The binder covers a mixed surface on its target, the protein with UniProt accession Q56419: helices near the N-terminus, where leucines and valines lie among charged side chains, and neighbouring loops rich in arginine. It is a minibinder of 104 residues. All structures and outcomes described here are computed predictions, not verified by measurement.

Target sequence: MEGRTLEEVQEEVFKRHGVLVPKKELEDLAKALEEAGLLLTEKVEARLKEEEEKLKRERPMRLAGLSYPEGEREARAFLEAFRASYPGEGEEARVLLMPHLEPSRVPEVYGAALAALEKTPPPERIYLVGVAHRPLKEKAAALPVPFQTPFGPALPDLPALQALDALLPFELFNTPLAFREEHSLELPLFFLKGRFPEARVLPLLVARRSPELGEALKVVLRDFPGLLVLAVDLSHVGPRFGDTPLTRTLAEEARRRDLGFLERLAEGEPEAALAFLGANPTRIDGVEVVASLLPLLRERKGKVLAHRLDLEAPTLSAVGAGTLVL

Starting binder sequence: SMEEKIRELAEKLAKLAQELAELAAQGEDPEELEKKMEEFIRVVLELYELTKEKNNPEAEYWLEQTIELVWEFLDAFREGNVEDAVEELMYIAEAAEWLAEALS

Predicted structure:
Amino acid sequence: MEGRTLEEVQEEVFKRHGVLVPKKELEDLAKALEEAGLLLTEKVEARLKEEEEKLKRERPMRLAGLSYPEGEREARAFLEAFRASYPGEGEEARVLLMPHLEPSRVPEVYGAALAALEKTPPPERIYLVGVAHRPLKEKAAALPVPFQTPFGPALPDLPALQALDALLPFELFNTPLAFREEHSLELPLFFLKGRFPEARVLPLLVARRSPELGEALKVVLRDFPGLLVLAVDLSHVGPRFGDTPLTRTLAEEARRRDLGFLERLAEGEPEAALAFLGANPTRIDGVEVVASLLPLLRERKGKVLAHRLDLEAPTLSAVGAGTLVL
Amino acid sequence: SMEEKIRELAEKLAKLAQELAELAAQGEDPEELEKKMEEFIRVVLELYELTKEKNNPEAEYWLEQTIELVWEFLDAFREGNVEDAVEELMYIAEAAEWLAEALS
Repeated sequence: MEGRTLEEVQEEVFKRHGVLVPKKELEDLAKALEEAGLLLTEKVEARLKEEEEKLKRERPMRLAGLSYPEGEREARAFLEAFRASYPGEGEEARVLLMPHLEPSRVPEVYGAALAALEKTPPPERIYLVGVAHRPLKEKAAALPVPFQTPFGPALPDLPALQALDALLPFELFNTPLAFREEHSLELPLFFLKGRFPEARVLPLLVARRSPELGEALKVVLRDFPGLLVLAVDLSHVGPRFGDTPLTRTLAEEARRRDLGFLERLAEGEPEAALAFLGANPTRIDGVEVVASLLPLLRERKGKVLAHRLDLEAPTLSAVGAGTLVL
Repeated sequence: SMEEKIRELAEKLAKLAQELAELAAQGEDPEELEKKMEEFIRVVLELYELTKEKNNPEAEYWLEQTIELVWEFLDAFREGNVEDAVEELMYIAEAAEWLAEALS
């Protein structure tokens, strides 16, 4: 490939994949980096260091006024509107699978989660397990600080977090910056804190399959009982996710794969759920979380309360979201 | 092997991302910066083509993360947000290193 022009590379990709990065945009980026670049690495590093120090004390709201209301009164009304968007009844959850997709795009799926929480006795603590969207230094991480919400701070369960850290072959508190903008914790937490204002939280991220995490959590849950929440989205299809443009057939297949996966989890067969995905390949956000937590999911039967495949029309892409109680 | 090819490309991508961030910080050689951008995009495009290979779940995860980060980088670039673009390059380098490690 040495000696090929940028234009030639772009044209080859356009011919193969229908995805094009215009040469002008690449040239404009190079110019912008040159014009600002003298200080950028040092400035970015200084900003990240400052943010990291802040995150050692608390995790502020990042999505207030964007994904949910900033004020407590408005936030309460928001929760009630979401609950109303799901006309069904929930069931008590010992394990709740819920999405982290933008709430306004899948309101009835979040409403189903609220319905499940209505049937669930207030837990002493919530094990909130999300998906890392930034690299972690280890397979999983936690951030043992208050997470701010419109309903007040969600306080960390420090004894449970320390017990978990002690059982892992790696340091659990390893990547504070990965939590800075992590919506897979913030969005579900809004709903959880709104319903369980007294519960403490273990905010956990999974980047890669960690069987050690699941085994350790099984032990910690015996001493520190609580609600386990898997904050995961389902199928990711289309060009935004490195796939072909969404068609009606691909959407139907994605929905079938999402439901097949959830139904096998609801039967208490998480290994079968993972094997089903292997035979029906698609990108599912929650695979690494489920694969890490197998000891906590085996033989737990439950029910799928809701599912939606949310179409992103501008990108010809879609994301699946579901609510499952075990 | 396909895994060896992906590993080599991931290592190359991580190095290119770091070099782009350093060249941007220096601000002295626009022709070298443009050449590195072309090479970076070629490697990204080759890795994008390989997203259909599902032979190693850990490597597939980091490949998917790398692709998503590249789109975030391009979005930042299109918005003219150079600081965010540099930050995304640093994350891309880290993700590509994890991809290469998963294939070792």

Each variant is made from the baseline, the best design so far, and compared with it. The first baseline is the starting design, which has no reliably predicted position on the target.

## Variant 1: helix 1 and a loop

Relative to the baseline, would A21Q/A24W be expected to raise or lower binding? Neither; predicted binding stays just as poor. Two alanines give way to larger side chains, but the binder still cannot be placed with confidence, so there are no contacts to interpret. Both substitutions are dropped.

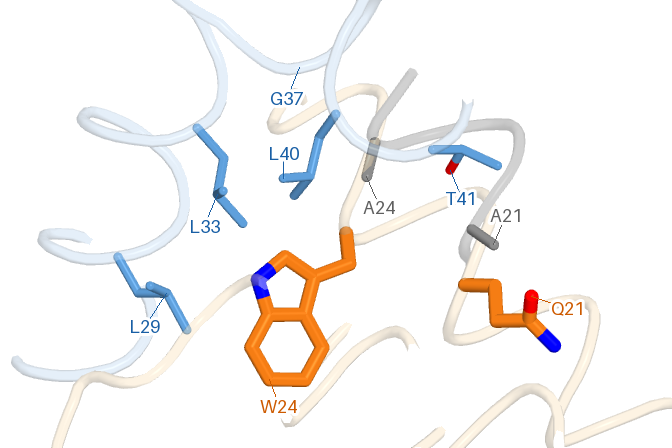
A21Q/A24W, with old side chains in gray, new ones in orange, and target L29, L33, L40 and T41 in blue. Each close-up shows one of several predicted models, with close polar atoms joined by dashes; the text follows the consensus of the predictions, so the two can differ.

## Variant 2: positions 54, 65 and 98

Is binding lost with K54E/Q65M/W98F? No, a gain is predicted. The binder now has a defined pose, with M65 in helix 3 against target H133, R134 and P135, and F98 in helix 4 against the same proline. Its loop residue E54 makes no lasting contact. Nonpolar packing around the proline plausibly helps, though no substitution is isolated. All three carry forward.

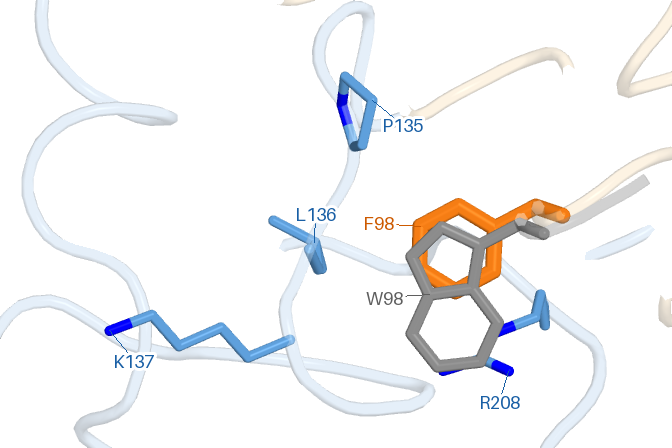
W98F beside target P135, L136, K137 and R208.

## Variant 3: helices 2 and 3

Would P30N/E34Y/E58Y be a step backward? Yes, modelled binding worsens. In the baseline, binder P30 rests on target E34, binder E34 lies near the like-charged target E27, and binder E58 grazes target R208 and E288. After the change the pose becomes uncertain, and the responsible substitution cannot be identified. The baseline stands.

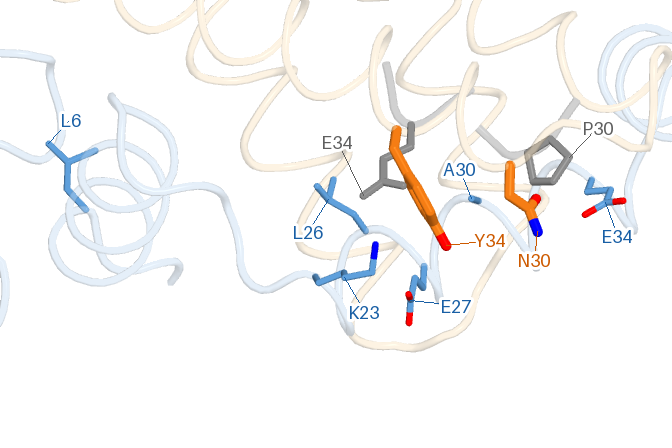
P30N/E34Y near target K23, E27, A30 and E34.

## Variant 4: positions 48, 51, 54 and 88

Would Y48H/T51D/E54K/E88L be expected to raise or lower binding? Raise it, most likely. In helix 2, H48 keeps the tyrosine's contact with target G242 but loses target H17. Binder loop positions 51 and 54 have no steady partner before or after.

In helix 4, L88 only brushes target R134, with which E88 formed a salt bridge. Binder E72 takes over that pairing, while binder D75 pairs with target R240 and binder Y61 meets target R208. The benefit may come from this rearrangement. All four substitutions enter the baseline.

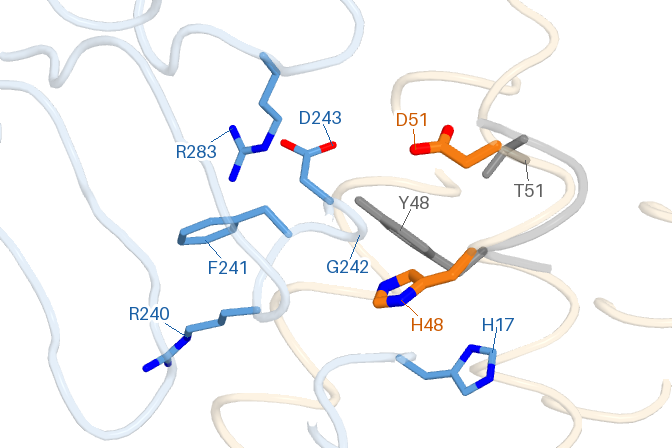
Y48H/T51D near target H17, R240, G242 and R283.

## Variant 5: position 77

Is binding lost with F77R? No, it is predicted to be preserved. In helix 3, F77 lies against target E25, D28 and L29. Arginine retains E25 and L29 as partners and hydrogen-bonds to the E25 backbone, its long side chain perhaps standing in for the ring. Elsewhere, gains are mixed with losses, including binder E68's salt bridge to target R283. The baseline keeps phenylalanine.

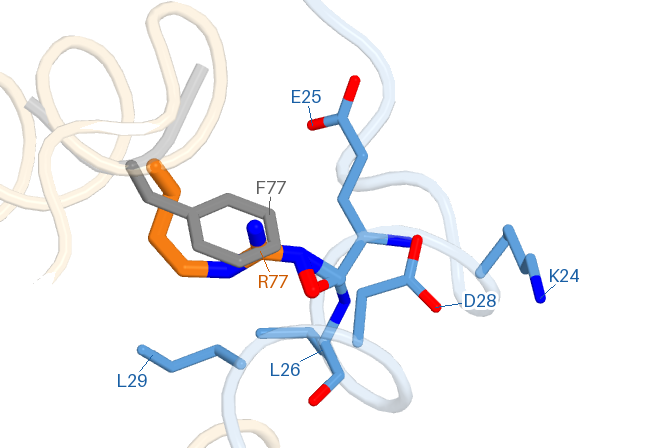
F77R beside target E25, D28 and L29.

## Variant 6: two sites in helix 2

Would M37L/H48Y set this binder back? No, it is a predicted step forward. M37 contacts target L26 and L29, whereas L37 contacts target L29 and A30. The restored Y48 reaches beyond target G242 to V13, H17 and V19, and hydrogen-bonds to the backbone of target P239.

Tyrosine's larger ring and hydroxyl seem suited to spanning these two parts of the target, so variant 4 may have improved despite its histidine. The credit cannot be divided, however, and both substitutions are kept.

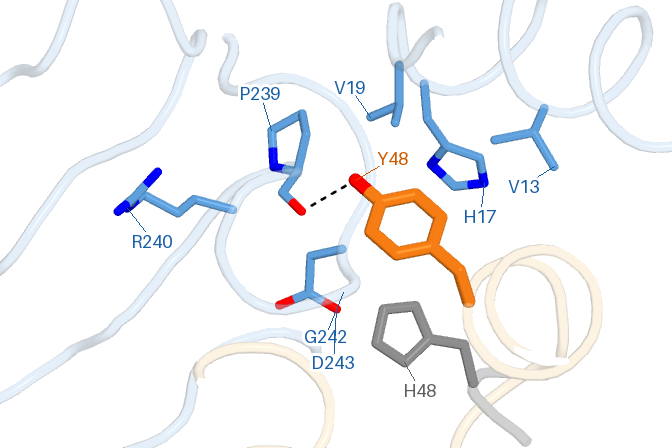
H48Y among target V13, H17, V19, P239 and G242.

## Variant 7: position 34

Should E34K be expected to strengthen or weaken binding? Neither; it likely leaves binding unchanged. In helix 2, lysine turns a like-charge encounter with target E27 into a salt bridge. Yet binder E38 and E64 lose their bridges to target K23 and R283, respectively, which may cancel the benefit. The substitution is not retained.

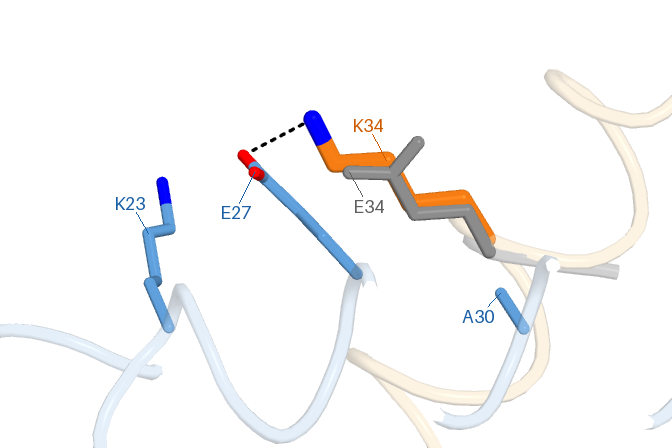
E34K near target K23, E27 and A30.

## Variant 8: a loop lysine

Does K52R cost any binding? No, computed binding holds about steady. K52 skims target G242, while the arginine sits near target R283, another positive charge. Binder E64 loses its bridge to R283, and binder Y61 shifts from target A207 and R208 to V131. These contacts do not explain the lack of a penalty. Lysine stays.

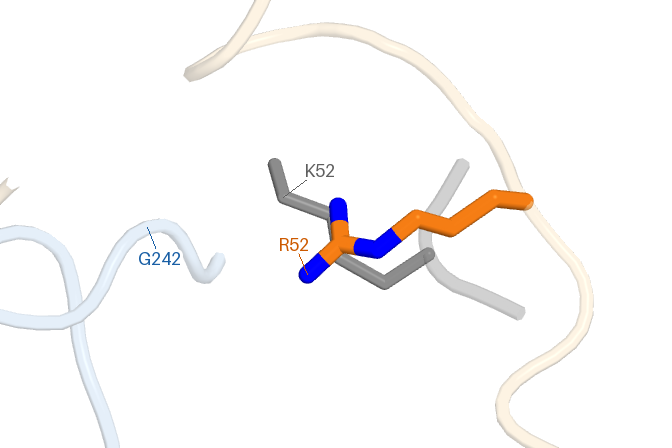
K52R beside target G242.

## Variant 9: position 64

Would E64Q be a step backward? No, the prediction is more like standing still. In helix 3, E64 forms a salt bridge with target R283, whereas neutral glutamine makes only glancing contact with target F241. The bridge may be dispensable, or offset by a new one between binder K12 and target E2. The baseline is unchanged.

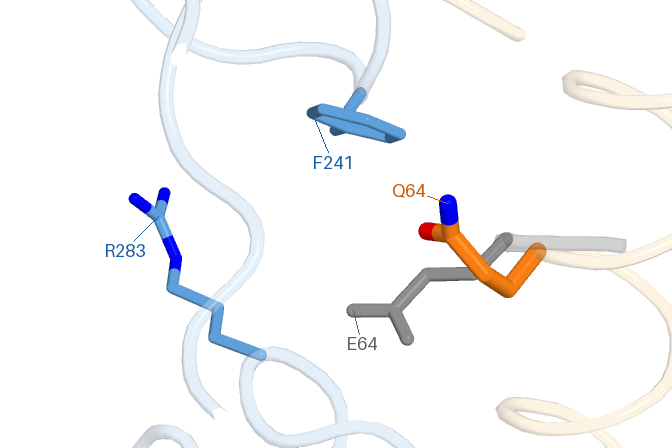
E64Q near target F241 and R283.

## Variant 10: neighbours in helix 4

Would V82L/E83Q be expected to raise or lower binding? Most likely raise it. Leucine keeps valine's contact with target L40 and also reaches target A32. Q83 still lies against target L40 and V44 but gives up glutamate's salt bridges to target K43 and R47. Binder P57, M90 and F98 pick up target R209, V44 and P135, respectively. Broader nonpolar packing is a plausible explanation, and the pair joins the baseline.

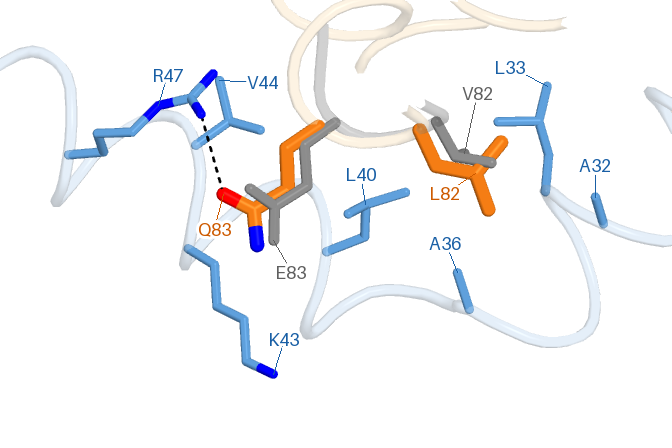
V82L/E83Q beside target A32, L40, K43, V44 and R47.

## Variant 11: helices 2 and 4

Is binding lost with L33I/Q83E? No, it is expected to stay about the same. I33 adds target A30 to leucine's contact with target E34. E83 recovers the bridges to target K43 and R47, while binder E49 loses one to target R4. This hints that V82L mattered more than E83Q in variant 10, although L33I clouds the comparison. Neither substitution is adopted.

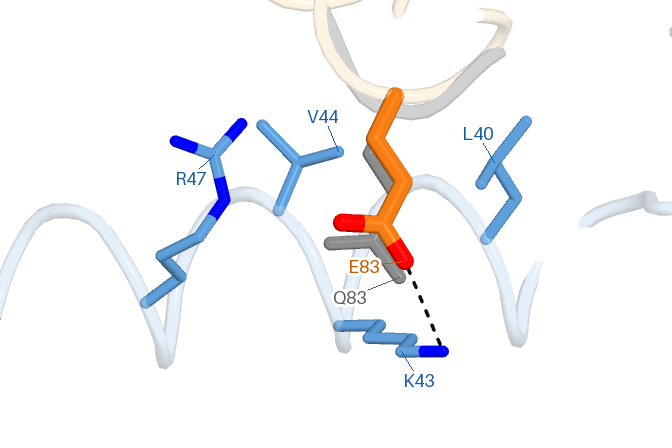
Q83E beside target L40, K43, V44 and R47.

## Variant 12: position 91

Would Y91D be a setback? Yes, predicted binding becomes far worse. In helix 4, Y91 lies against target R134 and P135; with aspartate, no dependable pose remains. An acid might seem a natural partner for arginine, but this site appears to need the broad surface of the ring. Aspartate is also a poor helix former. Tyrosine remains.

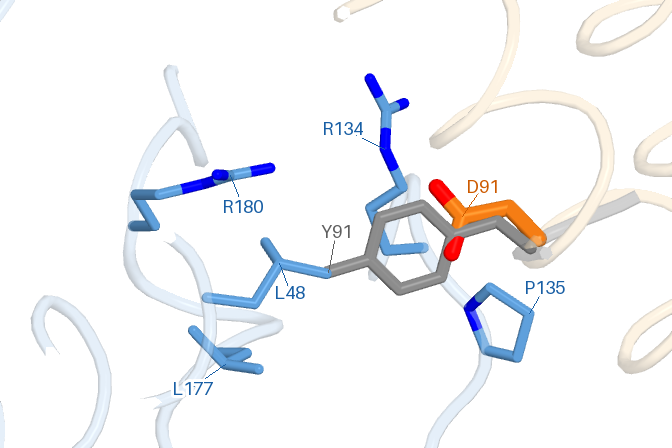
Y91D near target L48, R134, P135 and R180.

## Variant 13: two glutamates

Would E34K/E64Q together be expected to raise or lower binding? Neither; it likely stays level. Binder K34 again replaces the repulsion from target E27 with a salt bridge, and binder Q64 now hydrogen-bonds to target R283 in place of an ion pair. Binder E38 again loses its bridge to target K23. These polar exchanges seem to balance, and the baseline holds.

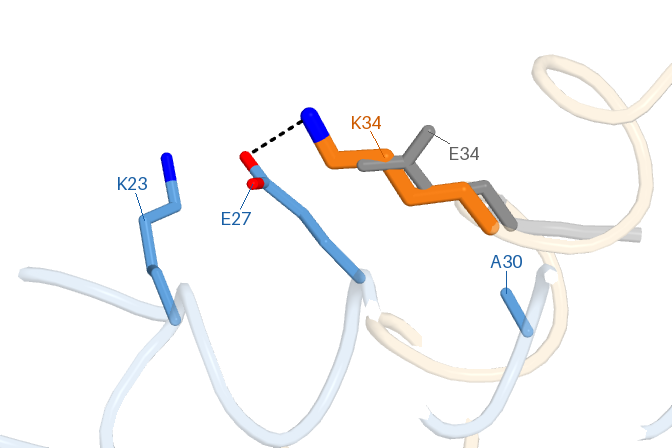
E34K with target K23, E27 and A30.

## Variant 14: position 74

Is binding lost with L74M? Yes, it is predicted to decline. In helix 3, L74 makes marginal contact with target V21, and methionine only grazes target V21 and E25. Despite some new contacts elsewhere, binder I41 loses target V21, and binder R42 loses target T5 and L6. Branched leucine may help hold helix 2 in place indirectly. The substitution is discarded.

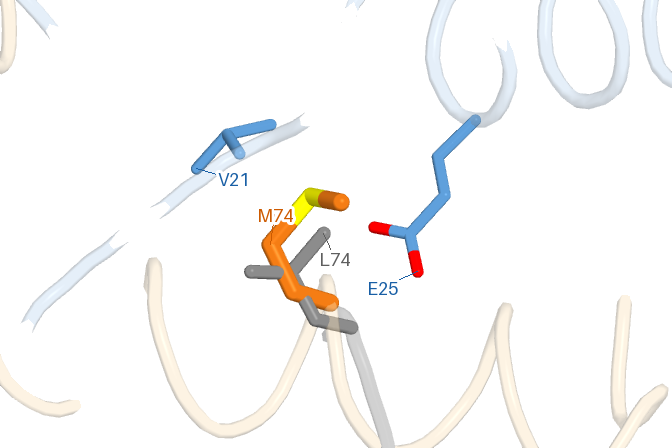
L74M near target V21 and E25.

## The resulting design

Variant 10 is the best overall, with far better predicted binding than the start and an interface modelled with moderate confidence. It carries M37L/T51D/Q65M/V82L/E83Q/E88L/W98F; positions 48 and 54 have returned to their original residues.

Final binder sequence: SMEEKIRELAEKLAKLAQELAELAAQGEDPEELEKKLEEFIRVVLELYELDKEKNNPEAEYWLEMTIELVWEFLDAFREGNLQDAVELLMYIAEAAEFLAEALS

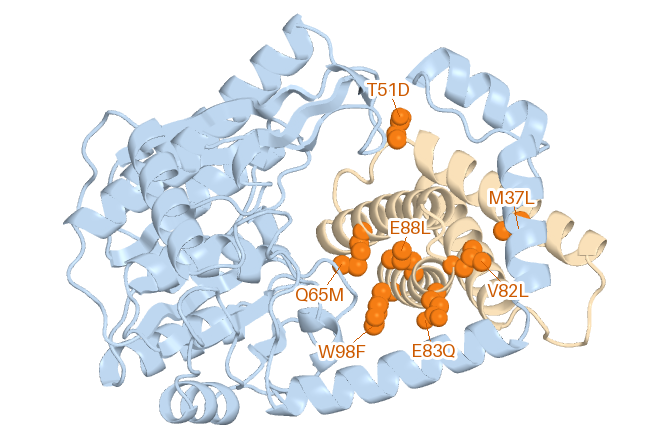
The final complex, with the target in pale blue, the binder in pale orange and side chains that differ from the start as orange spheres.

## What this target wants

The predictions favor aromatic and nonpolar side chains around target R134 and P135: above all binder Y91, with M65 and F98 supported only as part of a group. Along the target's helices they favor aliphatic residues such as binder L37, I41 and L82, with tyrosine at 48 spanning target V13 and P239. Binder acids E58, E68, E72 and E87 pair with target arginines, though none is tested alone.

Adding salt bridges at binder positions 34 or 83 brings no predicted gain, and positions 52, 64 and 77 tolerate the alternatives tried. The predictions argue against methionine at 74, the combination P30N/E34Y/E58Y and, most strongly, aspartate in place of the ring at 91.